# Reading a minibinder's interface with Hcp

A tyrosine stands out from a helix of our target, offering a broad ring to lean on and a hydroxyl for hydrogen bonding. The target is Hcp, a type VI secretion system secreted protein from Edaphobacter aggregans, and its partner is an 84-residue minibinder.

Target sequence: MAVQIYATVTGAKQGAFKGEATQKGREKMLPVVGFSYGVIVPHDIASGQASGRRQHQPVVFSKEWGASSPQFYTAAYTNEVLTTVLFSFFSLDKTGVQQLSHTIKLTNASIASVKQSVALPQSGGPIIDSRELQEISLTFQKIDINIPNGSEAIDDWSAIT

Starting binder: GKYVIDENSTDNFDFDDDEDEELFKGLDSKVKKVFKEKLKEMLKKQLEIFKEVKKKQPSLLYLEIDATVDKKKNTLTLEVHVHN

Here is the predicted structure of the unmutated complex.
Amino acid sequence: MAVQIYATVTGAKQGAFKGEATQKGREKMLPVVGFSYGVIVPHDIASGQASGRRQHQPVVFSKEWGASSPQFYTAAYTNEVLTTVLFSFFSLDKTGVQQLSHTIKLTNASIASVKQSVALPQSGGPIIDSRELQEISLTFQKIDINIPNGSEAIDDWSAIT
Amino acid sequence: GKYVIDENSTDNFDFDDDEDEELFKGLDSKVKKVFKEKLKEMLKKQLEIFKEVKKKQPSLLYLEIDATVDKKKNTLTLEVHVHN
Repeated sequence: MAVQIYATVTGAKQGAFKGEATQKGREKMLPVVGFSYGVIVPHDIASGQASGRRQHQPVVFSKEWGASSPQFYTAAYTNEVLTTVLFSFFSLDKTGVQQLSHTIKLTNASIASVKQSVALPQSGGPIIDSRELQEISLTFQKIDINIPNGSEAIDDWSAIT
Repeated sequence: GKYVIDENSTDNFDFDDDEDEELFKGLDSKVKKVFKEKLKEMLKKQLEIFKEVKKKQPSLLYLEIDATVDKKKNTLTLEVHVHN
């Protein structure tokens, strides 16, 4: 409930993507309204042991339409490498102050897909309440999951030549 | 519905044929009108982006855009596929 997610995006061609957040101190960031990521580890059914290479699912996130939205389409159409995509997860501490809970950093990401949607109330509702969302799916060369003053997990495809 | 944007496309999008009516079938008339106008706006924005990118990267051939409606959520979705 109290988790807030922000993305900071840097492209190899476009540089820093335009910020969209209105919260003070986060103006260069993109508010994220949905986030998902997973890893599939294949196993041998007969033995229950791992039997194949791990498969990182694309990172998928959603944001409201904003100043960066054309930049994501441009990046998709030009196959632009996003040199850094940093997701910062904030939660409230025991005193009610927002603190950085953890980060997920993608290095050399590529856009796999971009979707755009608009939802309207069914009949009788005010159209002004509609939201326009953009969903971005990213593949990546490296992922770094870090908890400040805690554990870290890194997977880096660039180490395989 | 499927829509193609290429170097010959214009911004004169029209959604009155039978395939477009199937996309919006079963929607409230007020919602249908808004979705048609929104889809037009979205396609025009994609055409603008396509033209600018095509100038810098001639290998971009066309965009294939899949528009769908989820009638339970009253949601119009565009998915864009890039062809080089």

That tyrosine is target Y77, surrounded at the start by binder Q46, I49, V53, L63, V80 and V82. Nearby, the binder's third strand pairs with the backbone of target Q116, V118 and L120, while its second helix lies across their side chains. Every structure and binding outcome here is predicted by a model, not measured.

Mutations always belong to the binder, and each mutant is built from and compared with the best design so far.

## Mutant 1

Q: How do K38->R and L78->I change affinity for the target?

A: They are predicted to raise it, and both carry forward. On the third strand, I78 keeps the backbone bond to target Q116 and now nestles against that residue, perhaps because beta-branched side chains suit strands. On the second helix, R38 still touches target V118 but trades a salt bridge with target E132 for a hydrogen bond to target S130. Either mutation could be responsible.

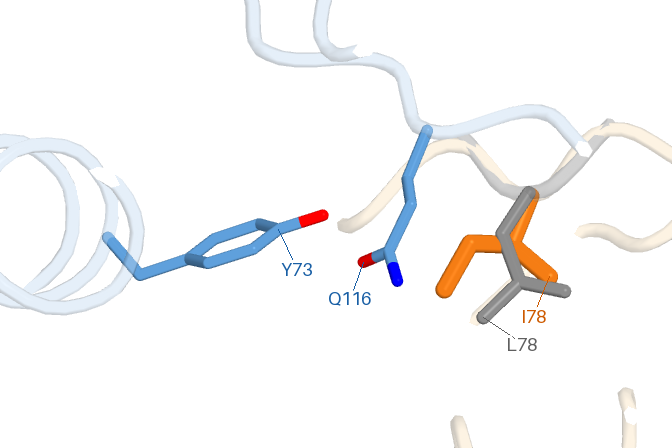
L78->I beside target Y73 and Q116, with the old side chain gray, the new one orange and target residues blue. Throughout, dashed lines are the polar contacts of just the one model drawn; only those that persist from model to model count as bonds in the text.

## Mutant 2

Q: How would binding shift if the binder took on Q57->K and I78->E?

A: It would likely weaken, the model says. Loop residue K57 stays against target T78, its hydrogen bond moving from target K13 to the backbone of target Y77. E78 keeps only the backbone bond to target Q116, and binder V80 leaves target Y73. A charge may fit poorly where isoleucine sits.

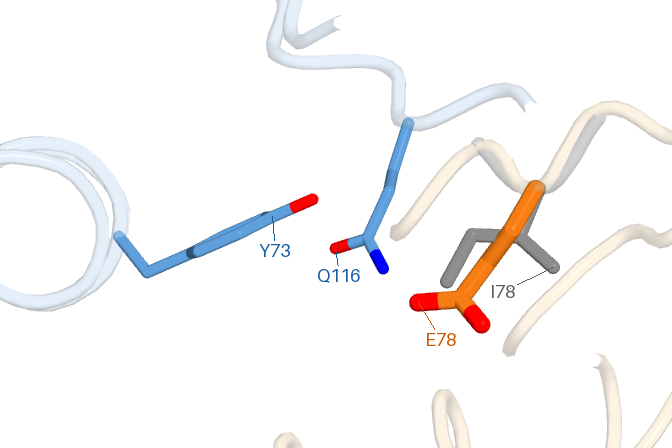
I78->E with target Y73 and Q116.

## Mutant 3

Q: Do R38->K, I65->V and I78->E make this binder stickier?

A: No, less sticky in the prediction. K38 pairs with target E132 but leaves target V118 and S130, while binder position 65 has no lasting contact either way. With E78, the snug fit against target Q116 and binder V80's contact with target Y73 vanish again, deepening our suspicion of glutamate.

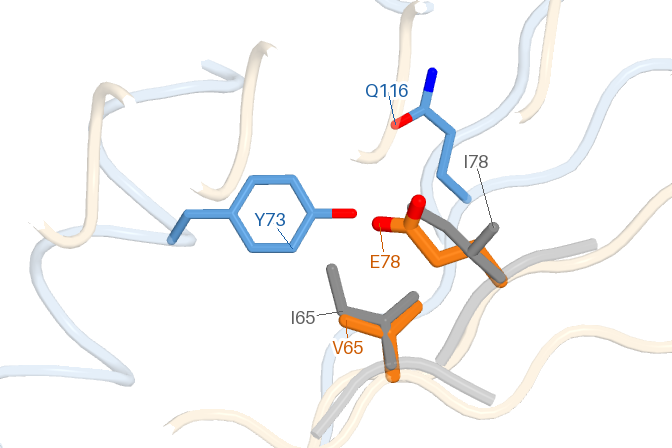
I78->E and I65->V, shown with target Y73 and Q116.

## Mutant 4

Q: What do E22->K and E79->D do to affinity?

A: Predicted affinity stays about the same, so neither is kept. Binder position 22, on the first helix, never settles against the target. On the third strand, D79 meets target K115 as glutamate does, with the same charge on a shorter arm.

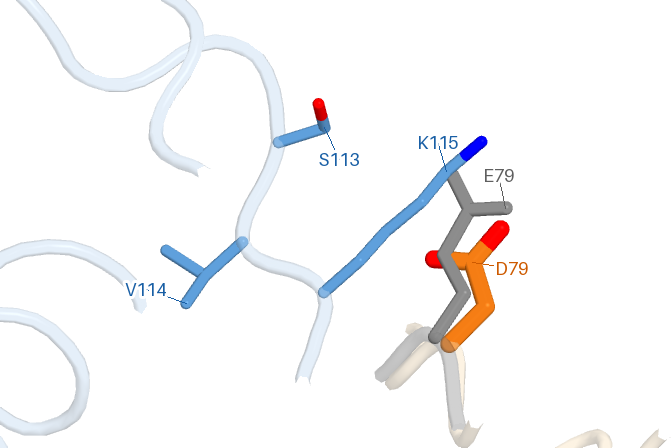
E79->D near target S113, V114 and K115.

## Mutant 5

Q: How would binding shift with K30->E and M42->E?

A: It is predicted to weaken greatly. Binder position 30 has no stable contact before or after, but M42 spans target Q116, S117 and V118. Glutamate replaces that greasy cover with a hydrogen bond to target Q116 and a negative charge near target E132. Binder V31, R38 and T77 also shed contacts. Lost packing, perhaps with repulsion, is a plausible cause.

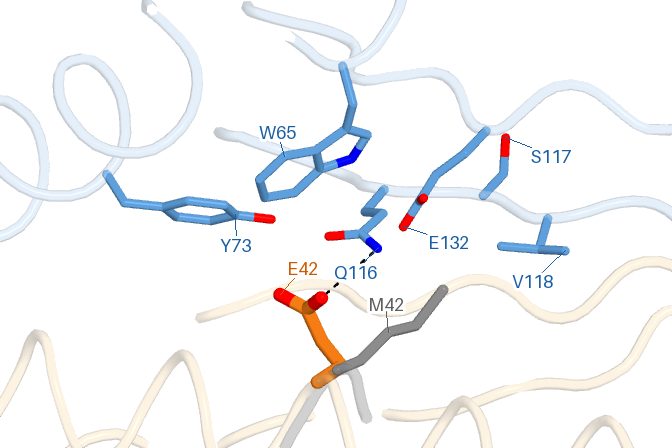
M42->E among target W65, Y73, Q116, S117, V118 and E132.

## Mutant 6

Q: Is the binder stickier with K45->E, E79->D and V80->T?

A: Yes, stickier as modelled, and all three are kept. E45 leaves target W65 to hydrogen-bond with target Q116, despite approaching the like-charged target E132. D79 stays beside target K115, and T80 holds target Y77 but releases target Y73. Binder V53 gains target T78, while R38 loses its bond to target S130. These mixed changes do not clearly explain the gain.

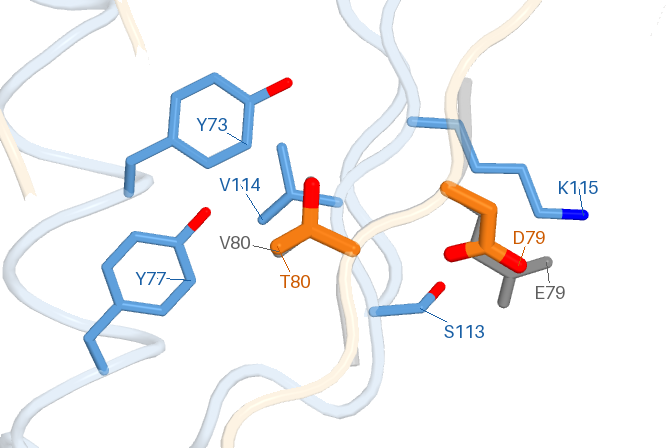
V80->T and E79->D with target Y73, Y77 and K115.

## Mutant 7

Q: How do Q46->S and I78->R change affinity?

A: Computed affinity falls sharply. The short S46 still hydrogen-bonds to target Y77 but no longer reaches target Y73. R78 adds hydrogen bonds to target Y73 and Q116, yet binder R38 and M42 lose target V118, and I49 loses target Y73. The long arginine may be displacing the binder's helix.

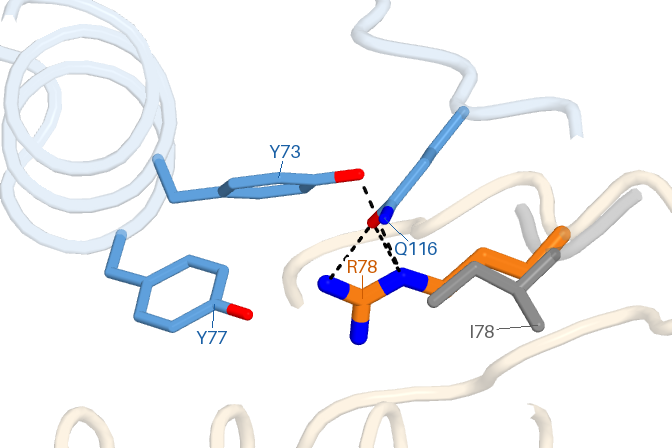
I78->R amid target Y73, Y77 and Q116.

## Mutant 8

Q: What would happen to binding with R38->A, I78->V and T80->L?

A: It is expected to weaken. A38 only grazes target V118 and cannot form the salt bridge that R38 now makes with target E132. V78 preserves the contacts with target Q116, and L80 reaches target Y73 as well as Y77. The visible loss is at binder position 38, though the others may contribute.

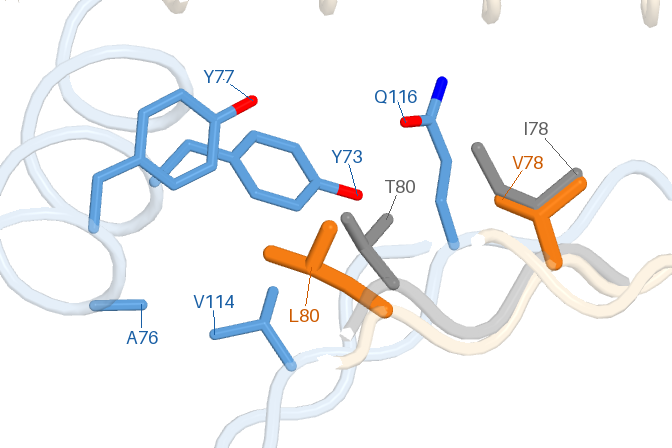
I78->V and T80->L with target Y73, Y77 and Q116.

## Mutant 9

Q: Do R38->I, I49->V and I78->M make the binder stickier?

A: No, far less sticky, by prediction. I38 retains target V118 but gives up the salt bridge. On the same helix, the smaller V49 still meets target Y73 and Y77 but falls short of target P70. M78 keeps its hold on target Q116. Modest losses may be adding up.

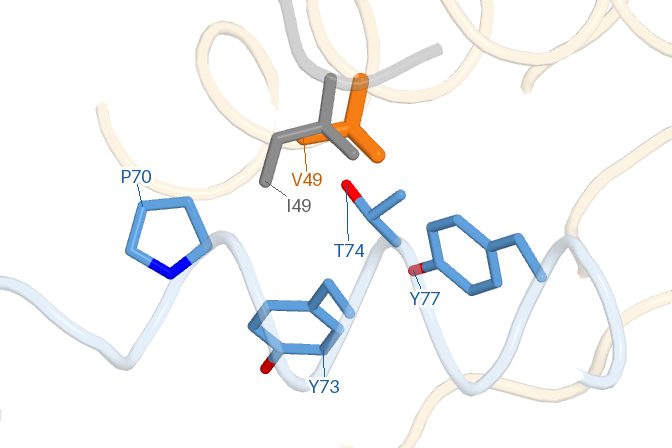
I49->V against target P70, Y73, T74 and Y77.

## Mutant 10

Q: How does affinity respond to D79->R and V82->A?

A: It is predicted to rise, giving a new best design so far. R79 lies along target K115 despite their shared positive charge, and A82 still touches target Y77. Binder T77 gains target K115 and T80 gains target Y73, while K72 loses a backbone hydrogen bond to target Q122. The strand may seat better, since charge alone would suggest the opposite result.

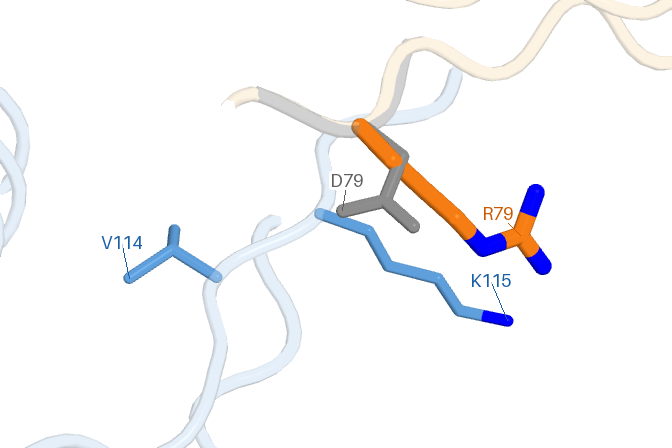
D79->R beside target V114 and K115.

## Mutant 11

Q: How would binding shift if the binder took on F35->M, M42->I and K72->F?

A: Modelled binding weakens. On the second helix, M35 keeps target V118 and L120 and adds target P121, but I42 loses target V118. F72, in a loop, finds no steady partner. Despite new contacts nearby, binder V34, N74 and T75 lose their links to target L120, P121 and A119 respectively, suggesting that this end of the interface shifts.

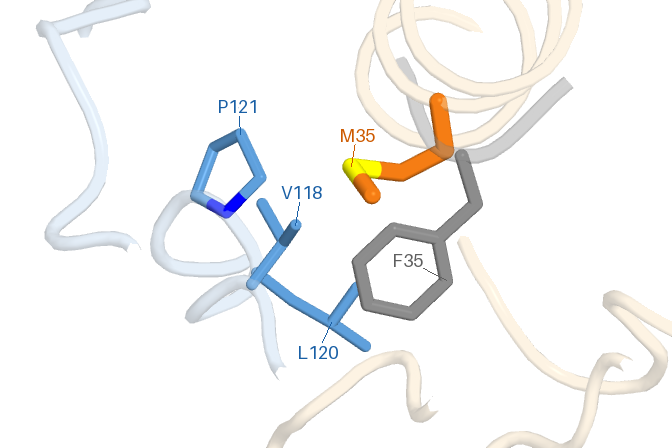
F35->M with target V118, L120 and P121.

## Mutant 12

Q: Do F35->W and V53->I make for a stickier binder?

A: No, the model expects a less sticky one. I53 touches target T74, Y77 and T78 just as valine does. The bulkier W35 hydrogen-bonds to the backbone of target P121 but leaves target V118. Fresh contacts appear nearby, yet the same links from binder V34, N74 and T75 break.

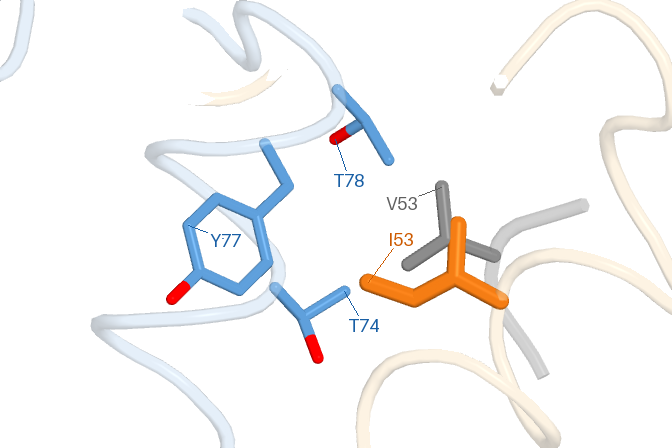
V53->I facing target T74, Y77 and T78.

## Mutant 13

Q: How do F35->N and L63->I change affinity?

A: They lower the predicted affinity. On the second strand, I63 remains against target Y77. The small, polar N35 keeps target L120 but not V118, and those V34, N74 and T75 links break once more. Phenylalanine's shape may hold this corner together, although it is never replaced alone.

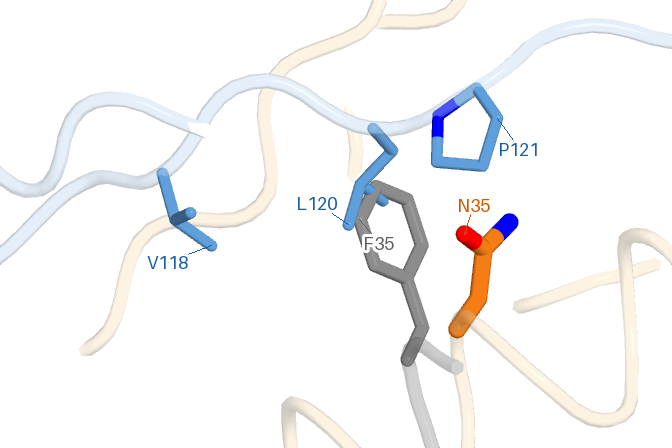
F35->N near target V118, L120 and P121.

## Mutant 14

Q: Where would V31->S and N74->L take binding?

A: Steeply downward, in the prediction. S31 scarcely reaches target L120, and the strand pairing slips. Binder position 74 now bonds with target V118 in place of binder L76, while K72 takes over target L120. Asparagine's side chain can hydrogen-bond to the target backbone and leucine's cannot, so N74 may set the strand's register.

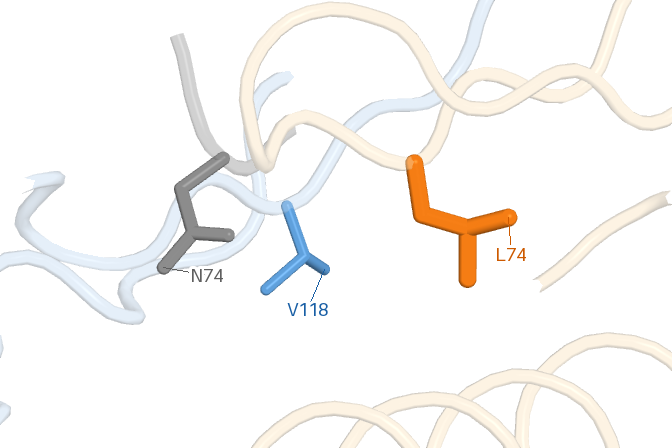
N74->L by target V118, with the old binder overlaid on the new pose.

## Mutant 15

Q: Is the binder stickier with E45->I and T80->W?

A: No, it is computed to be much less sticky. Binder position 45 rests on target W65 before and after. W80 still meets target Y73 and Y77 but lacks threonine's hydrogen bond to the latter. Binder L76 and T77 lose side-chain contact with target V118 and S117, so the large ring may disturb the strand.

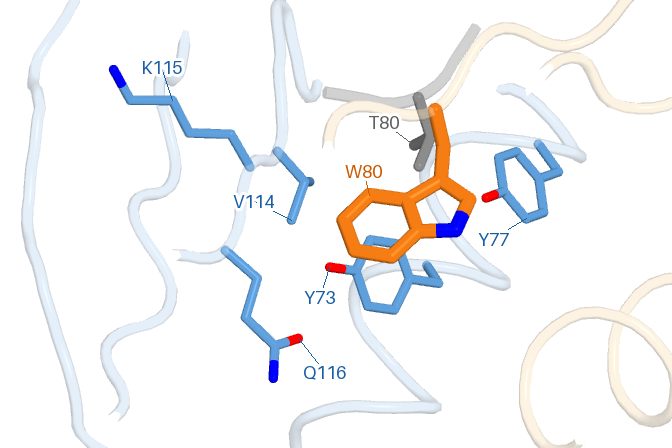
T80->W among target Y73, Y77, V114, K115 and Q116.

## Mutant 16

Q: What do D28->L, Q57->M and I78->L do to affinity?

A: They are expected to lower it. In the loops, L28 loses a faint brush with target S123, and M57 stays against target T78. L78 keeps only the backbone bond to target Q116, while binder F35 and L76 loosen from target V118, and T80 from target Y73. This agrees with mutant 1 in suggesting that isoleucine fits better.

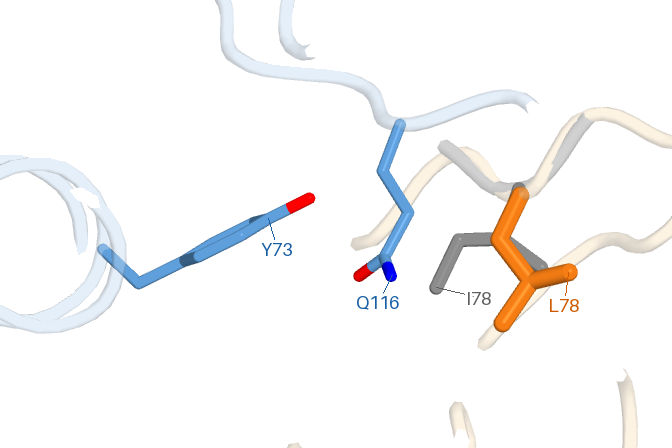
I78->L next to target Y73 and Q116.

## Mutant 17

Q: How would binding shift with R38->Q and R79->Q?

A: Predicted binding hardly moves, and neither is kept. Q38 stays on target V118 without the salt bridge, and Q79 stays on target K115 without the repulsion. Binder F35 and L76 also ease off target V118. The effects may cancel, or neither charge may matter much.

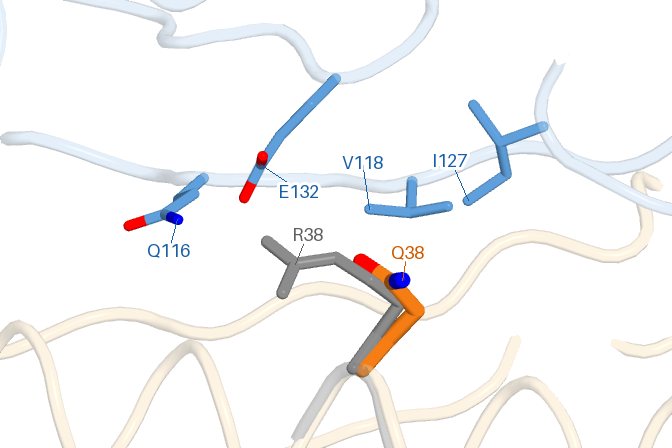
R38->Q with target Q116, V118, I127 and E132.

## What this target wants

The overall best is mutant 10, which differs from the start by K38->R, K45->E, L78->I, E79->R, V80->T and V82->A. It is predicted to bind far better than the starting design, with a confidently modelled interface.

Final binder: GKYVIDENSTDNFDFDDDEDEELFKGLDSKVKKVFKERLKEMLKEQLEIFKEVKKKQPSLLYLEIDATVDKKKNTLTIRTHAHN

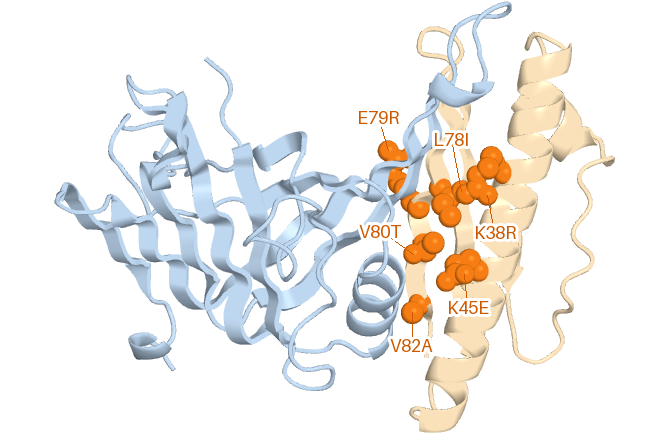
The whole final complex, with the target pale blue, the binder pale orange and side chains that differ from the start as orange spheres.

Because mutations always arrive in groups, the preference at each position is an inference. The predictions favor a binder strand paired with target Q116, V118 and L120, with asparagine at binder position 74 to hold the register and isoleucine at 78 to fit against target Q116. Over that target strand they favor hydrophobic cover from binder V31, F35 and M42, plus a long polar side chain at binder position 38.

Around target Y73 and Y77, they favor keeping binder Q46 for its reach and hydrogen bond, I49 for its hydrophobic bulk, and compact residues at binder positions 80 and 82. Binder position 79 appears to accept either charge or none.

The predictions argue against glutamate at binder position 42, either charge at 78, a bulky ring at 80, and the tested replacements for F35 and N74. On this target, a new hydrogen bond seems a poor trade for well-fitted packing.